Mutations in a minibinder against a bacterial ABM domain-containing protein

A glutamine on a strand of the target, a bacterial ABM domain-containing protein, offered its backbone for hydrogen bonding to an 88-residue minibinder. The site also took in two preceding prolines and a nearby helical surface. All structures and binding effects described here were computed, and none was measured.

Target sequence: MILRLWRTRIVLARESEYQRFANERSLPMFRSQSGFLGLYFSGSGEERVVVTVWTSGSAAEALEVSPTYLSTVAAIQEQGFLRPPQSVEVLEIQGTTFPT

Starting binder sequence: RLNLKEFLGKEAKEVLKKVKKGVEEKAKELKKYPGDPLDYVYVKLKNGYSLLVKIKKDKDKITVTAYALKPEESVEIEKYDLEEFLSQ

In silico complex, binder last:
């Protein structure tokens, strides 16, 4: 399994717009992707991290060129509430556990 | 498959001027950060498409990838080194 971390900063005064975009646009987009397993929307202060989980490296790579992903990227850029820098990290998941 | 000037058509001079300025500014900003930061330039076009341009730092190199977008479709137009892109 693959862990993908998208990092950005935001204009903090517009945090509620970012969260609305995340819930209403980004989440349906991720749910539509083949090999998508789940996500966390997370952050602190101006920092935001979207953690997504994928079945394979191929699934995570396919996201990067998918029409719905690129359209979502265009839509969030148009909002104007993101601040540099952005980054993407792709990591192999080497173990998991959840409390019962 | 189209090159970027062919895709832009009649609007190429005006759009490229604006996009190149934006890409140059963002590439300069990305060089200030460690790791592999990225940013985008986004422009709506009169031909019914939008242009999404990804700028990514990859170690010592800035790469620029242009995508043509419609509501349900995307096509990668071309990928460049930064200097190659700016020389258009």
């Amino acid at each position: 399994m693959i862990l993908r971390l998208w990092r950005t900063r935001i204009v903090l005064a517009r945090e509620s717009e970012y969260q609305r975009f995340a819930n209403e646009r980004s989440l349906p987009m991720f749910r539509s992707q083949s090999g998508f397993l789940g996500l966390y929307f997370s952050g602190s202060g101006e920092e935001r991290v979207v953690v997504t989980v994928w079945t394979s490296g191929s699934a995570a790579e396919a996201l990067e060129v998918s029409p719905t992903y690129l359209s979502t990227v265009a839509a969030i850029q148009e909002q104007g509430f993101l601040r540099p820098p952005q980054s993407v990290e792709v990591l192999e998941i080497q173990g998991t556990t959840f409390p019962t | 498959r189209l090159n970027l000037k062919e895709f832009l058509g009649k609007e190429a001079k005006e759009v490229l001027k604006k996009v190149k300025k934006g890409v140059e500014e963002k590439a300069k900003e990305l060089k200030k950060y460690p790791g592999d930061p990225l940013d985008y330039v986004y422009v709506k076009l009169k031909n019914g498409y939008s242009l999404l341009v990804k700028i990514k730092k990859d170690k010592d190199k800035i790469t620029v990838t242009a995508y043509a977008l419609k509501p349900e479709e995307s096509v990668e137009i071309e990928k460049y080194d930064l200097e190659e892109f700016l020389s258009q």

In the starting model, binder L38 formed that backbone bond with target Q86, while binder Y40, Y42, L52 and Y67 lay against the target's helical surface. Each candidate was made from the parent sequence, the best design up to that point, and replaced it only if predicted to bind better.

The first candidate carried Y42H, on binder strand 1, where tyrosine had packed against target A74. The interface was predicted to become stronger, and the mutation was kept. H42 still met A74 and added packing and a hydrogen bond with target E78, although binder K44 lost its salt bridge to that glutamate. The compact imidazole probably placed a donor better for the carboxylate.

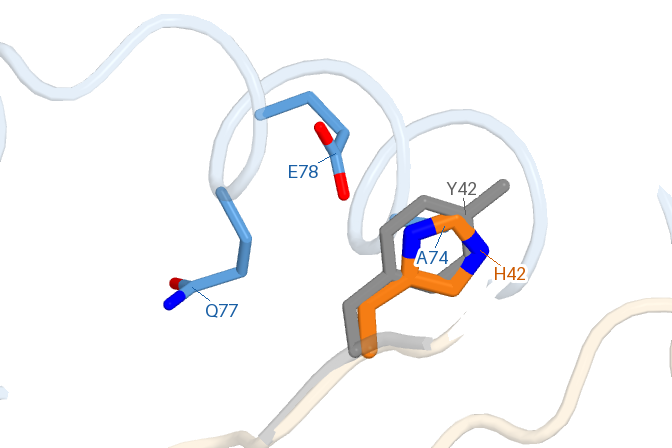
Y42H beside target A74, Q77 and E78, with the old side chain in gray, the new one in orange and target residues in blue. Each close-up shows one of several predicted models, with close polar atoms joined by dashes; the description keeps to bonds found in a majority of the models.

L38H and D39E changed adjacent positions on strand 1. The leucine had packed against target Q86, S87 and V88, while the aspartate had only grazed Q77 and Q86. The modelled binder appeared to underperform the parent sequence. H38 kept the backbone bond but lost V88, E39 took over target P84 from binder Y33, and the K44 salt bridge returned. A polar ring may suit V88 poorly, though the mutations were not separated.

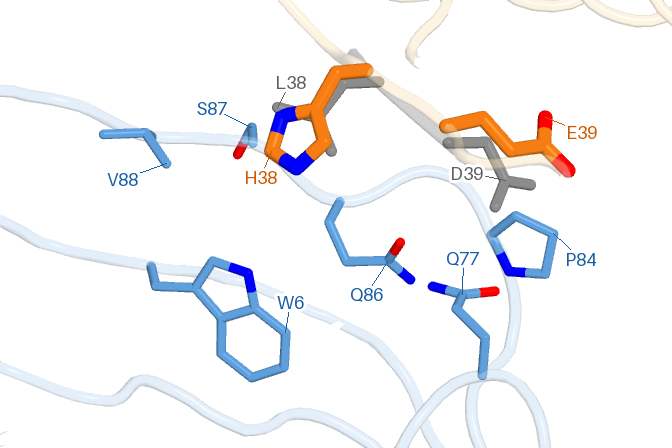
L38H and D39E near target P84, Q86, S87 and V88.

Next came P37V with L52E. The proline had just brushed target P85 and Q86, and the leucine, on strand 2, had covered target L70, V73 and A74. In the prediction, engagement with the target likely faded. V37 packed against P85, but E52 retained only L70, binder H42 lost E78, and binder L38 lost target S87. Placing a charge on a nonpolar patch was a plausible cause.

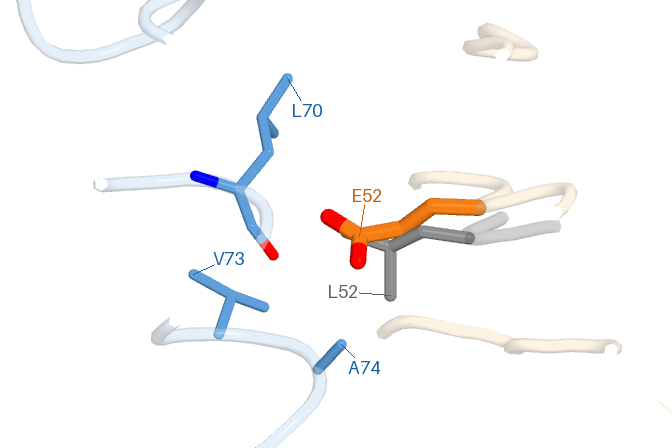
L52E beside target L70, V73 and A74.

Y40N was combined with H42Y, removing a ring that lay on target V73 and Q77 and the histidine bonded to E78. Computed scoring placed the pair below the parent sequence. N40 made a backbone hydrogen bond with Q77 but no longer reached V73, and Y42 touched E78 without a hydrogen bond, as the K44 salt bridge returned. The reversion was already disfavored, so the share due to Y40N was uncertain.

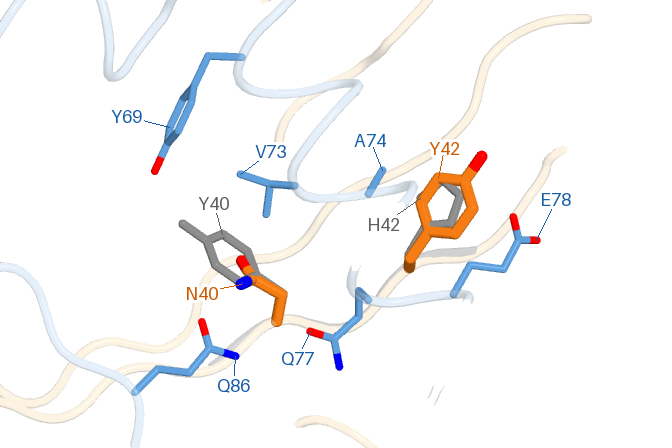
Y40N and H42Y near target V73, A74, Q77 and E78.

L38F alone put an aromatic ring in place of the leucine on target Q86, S87 and V88. The interface was predicted to weaken. F38 preserved all three contacts and the backbone bond, and binder K44 regained its salt bridge. The contacts did not explain the result, although a flat ring may fit less closely than leucine.

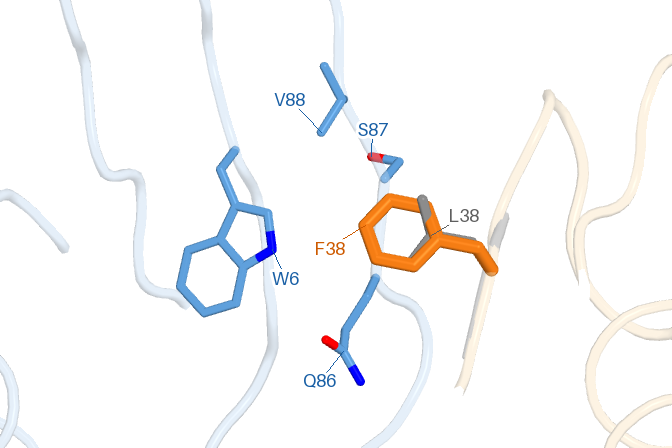
L38F beside target W6, Q86, S87 and V88.

Y33K and L38M altered the loop tyrosine resting on target P84 and P85 and the leucine along the target strand. This binder appeared, in the model, to fall far short of the parent sequence. M38 kept the leucine's contacts, but K33 touched only P85. Binder E29 left P84, while binder L30, P37 and D39 picked up contacts with the prolines. Aromatic rings stack well on proline, so losing the tyrosine may have mattered, as may the flexibility of methionine.

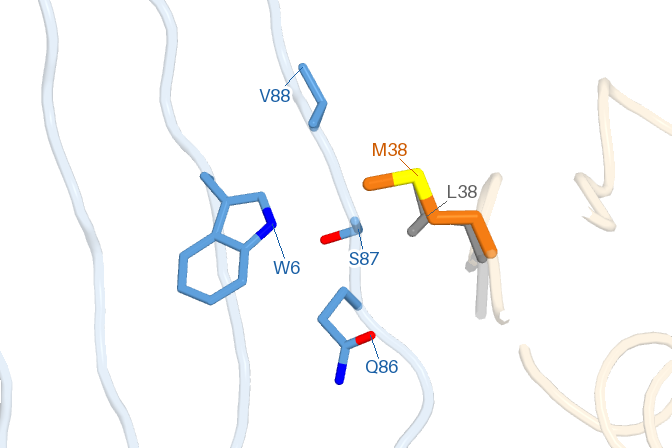
L38M beside target Q86, S87 and V88.

E29R reversed the charge of a residue on binder helix 2 that packed against target P84. Predicted engagement fell sharply. R29 still touched P84, so the contacts offered no explanation. An electrostatic effect on the target or within the binder was possible.

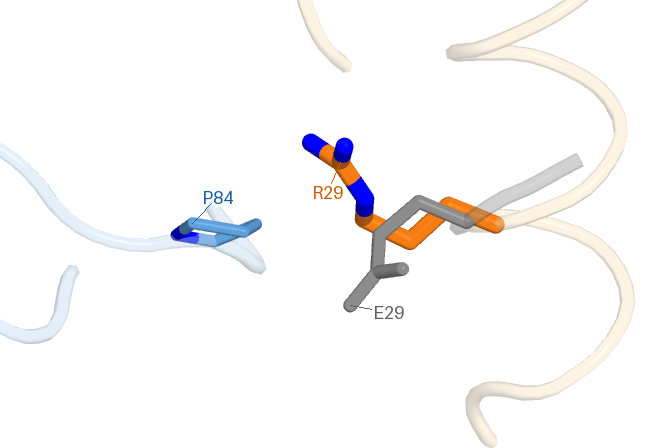
E29R beside target P84.

Y33I and L38Y exchanged the ring on the target prolines for a branched chain, and the leucine on target Q86 to V88 for a ring. Computed scoring placed this candidate far below the parent sequence. No reliable bound arrangement emerged, so new contacts could not be assigned. Lost stacking, crowding along the strand, or both could have been responsible.

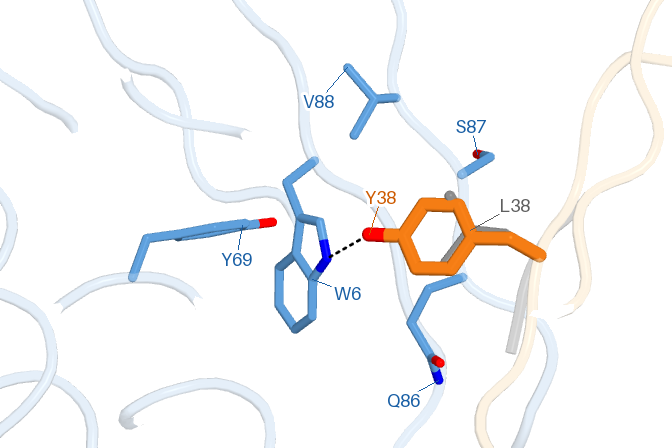
L38Y with target W6, Q86, S87 and V88.

P37Y and K54H replaced two residues then in only marginal contact, the proline with target P85 and Q86, and the strand 2 lysine with target E64. The interface was expected to become weaker. Y37 spread over P85, Q86 and S87, but binder Y33 lost P84 and H54 found no lasting partner. The new ring may have displaced Y33, and a short, mostly neutral histidine would offer little to E64.

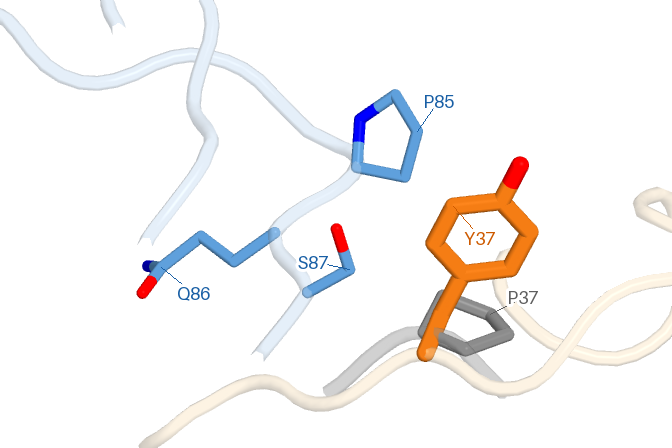
P37Y beside target P85, Q86 and S87.

Y67W, on strand 3, was paired with E73D, on strand 4. The tyrosine had packed against target L70, and the glutamate had skimmed target P67. The modelled binder appeared to outbind the parent sequence, and both mutations were carried forward. W67 remained on L70, while D73 had no persistent target contact. The larger indole may have covered the leucine more fully, but its effect was not isolated.

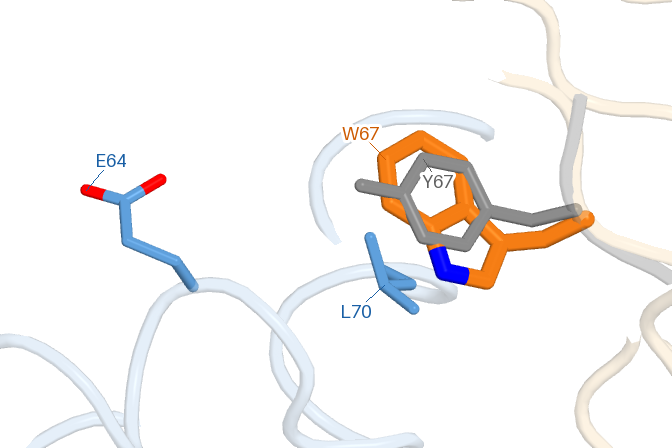
Y67W near target E64 and L70.

P37V was tried again, now with E72P. The proline had lightly touched target P85 and Q86, and the loop glutamate had made no regular contact. Predicted engagement likely intensified, and the pair entered the parent sequence. V37 packed against P85, and P72 came just within reach of target P67. Valine favors strands and proline can stiffen a loop, so either could have helped. The result also pointed toward L52E as the earlier liability.

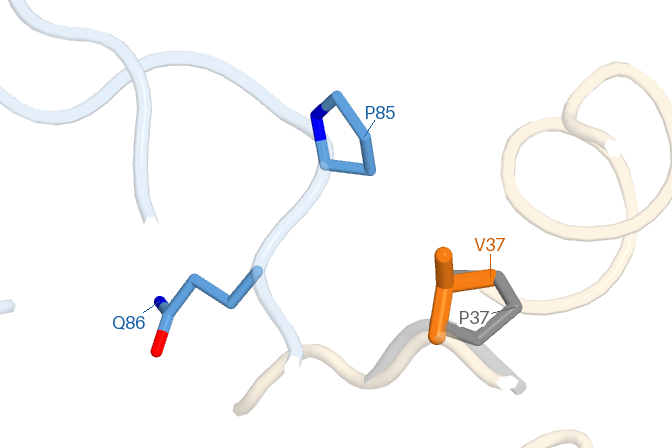
P37V beside target P85 and Q86.

K70I and D81S changed positions on binder strands 3 and 4, neither in sustained contact with the target. Computed scoring placed the candidate above the parent sequence, and both were retained. The new residues also stayed off the target, but binder Y40 gained a backbone hydrogen bond with target Q77, and binder K44 packed against E78. The benefit was presumably indirect, perhaps a small adjustment of the sheet.

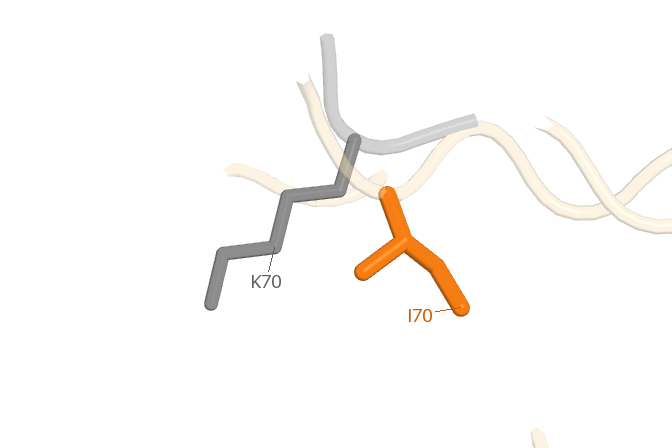
K70I, with no target residue close enough to be drawn.

L38F was then combined with A66F. The leucine still lay along target Q86 to V88, whereas the strand 3 alanine had no stable contact. The interface was predicted to become much weaker. F38 kept the strand contacts, F66 reached target L70, binder I70 met target L70 and S71, and binder H42 met Q77. However, the hydrogen bonds from binder Y40 to Q77 and H42 to E78 disappeared, as did K44 packing on E78. Added bulk may have shifted the binder at the expense of these polar interactions.

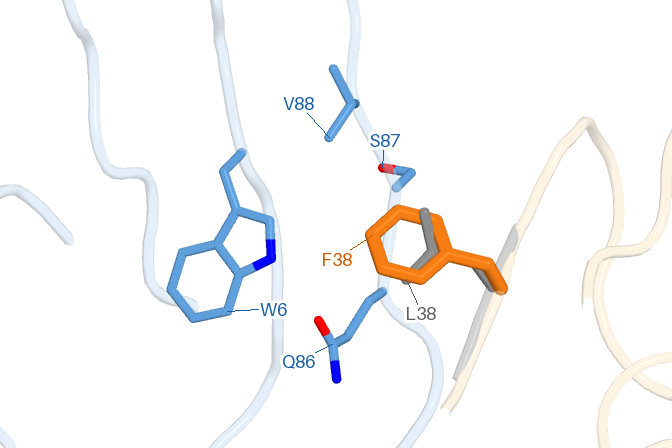
L38F with target W6, Q86, S87 and V88.

K54F replaced a lysine that, in the current parent sequence, formed a salt bridge with target E64. The binder appeared to underperform its parent by a wide computed margin. It adopted no dependable position on the target. Phenylalanine cannot pair with a carboxylate, and both this and the earlier histidine were consistent with a need for a long, positive side chain.

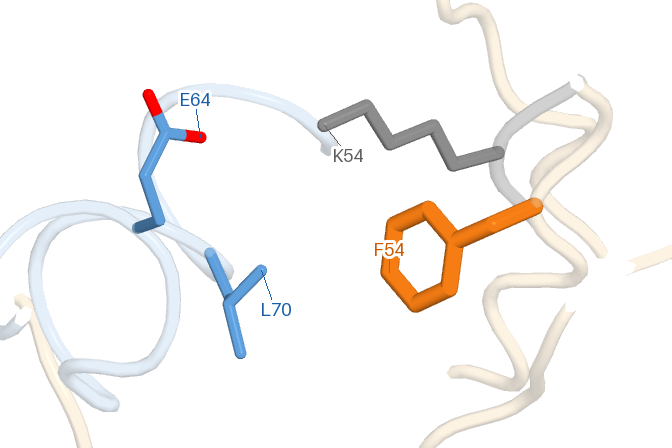
K54F, laid onto the earlier design's pose, near target E64 and L70.

L38I and K44A changed the leucine on target Q86 to V88 and the lysine that packed and paired with target E78. Predicted engagement dropped steeply. I38 kept the backbone bond but packed only against Q86, and A44 made no steady contact. Isoleucine branches closer to the backbone, which may have shortened its reach, while alanine removed the charge. Either loss could have contributed.

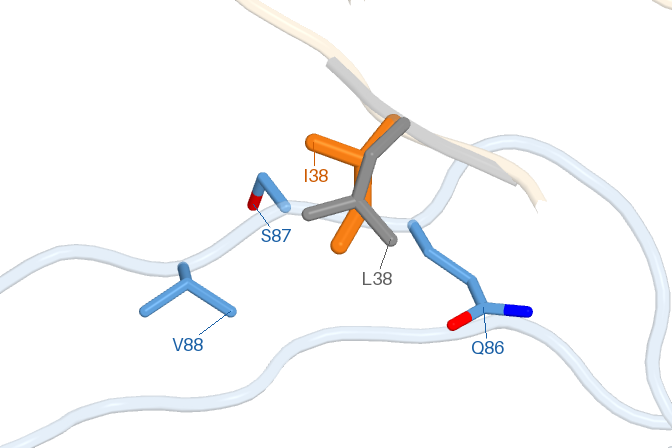
L38I beside target Q86, S87 and V88.

L38F was revisited alone in the updated parent sequence, where leucine still met target Q86, S87 and V88. Computed scoring placed it far below that parent. F38 held those contacts, yet the gains and losses elsewhere matched those seen with A66F present, including both broken hydrogen bonds. L38F was therefore sufficient for that rearrangement, suggesting that bulk here disturbed contacts with the target helix.

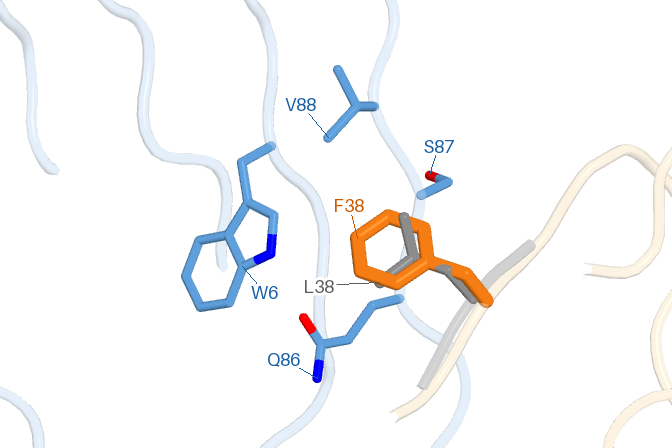
L38F alone, beside target W6, Q86, S87 and V88.

L38D and L52M replaced the leucine on the target strand and the one covering target L70, V73 and A74. The interface was predicted to weaken greatly. The model yielded no trustworthy complex from which to read contacts. A short, charged aspartate seemed ill suited to V88, though a contribution from methionine could not be excluded.

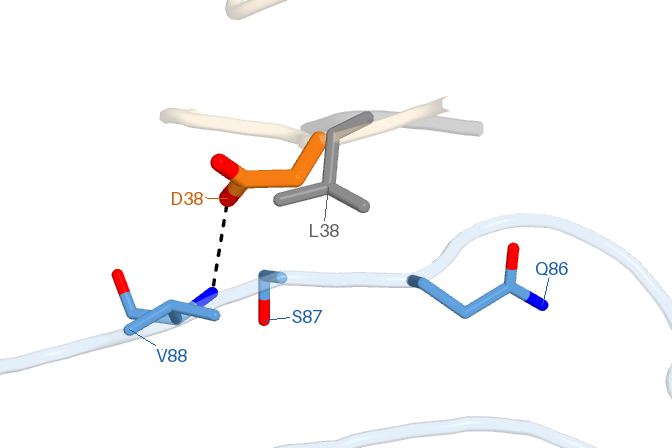
L38D with target Q86, S87 and V88.

The best design overall carried P37V, Y42H, Y67W, K70I, E72P, E73D and D81S. It was predicted to bind far better than the starting binder, with a confidently modelled interface.

Final binder sequence: RLNLKEFLGKEAKEVLKKVKKGVEEKAKELKKYPGDVLDYVHVKLKNGYSLLVKIKKDKDKITVTAWALIPPDSVEIEKYSLEEFLSQ

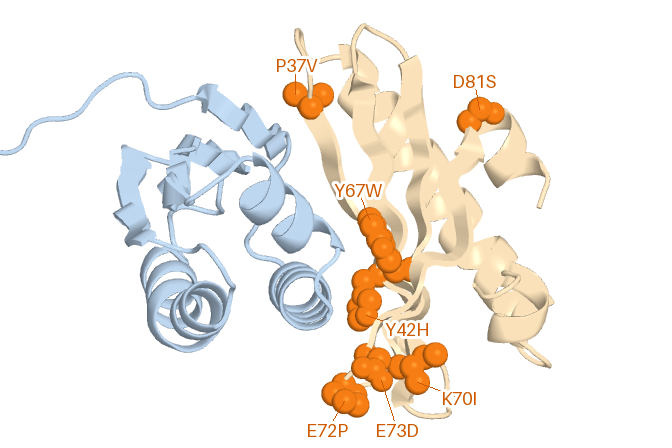
The whole final complex, with the target in pale blue, the binder in pale orange and side chains that differ from the start as orange spheres.

Along the target strand, the predictions favored leucine at binder position 38, bonded through its backbone to Q86 and packed against Q86, S87 and V88. Every candidate that replaced it fared worse, though only phenylalanine was tested alone. At target P84 and P85, they favored binder E29, an aromatic Y33 and a compact V37. On the target's helical surface, they favored nonpolar cover of L70, V73 and A74 by binder Y40, L52 and W67, along with polar partners for the glutamates: binder H42 and K44 for E78, and binder K54 for E64.

The predictions disfavored phenylalanine at binder positions 38 and 54 and arginine at 29. Less certainly, because these came in paired mutations, they disfavored charge at 38 or 52, a bulky ring at 37, and loss of the Y33 ring or the K44 charge. Additional contacts were not enough when they came at the cost of the hydrogen bonds to target Q77 and E78.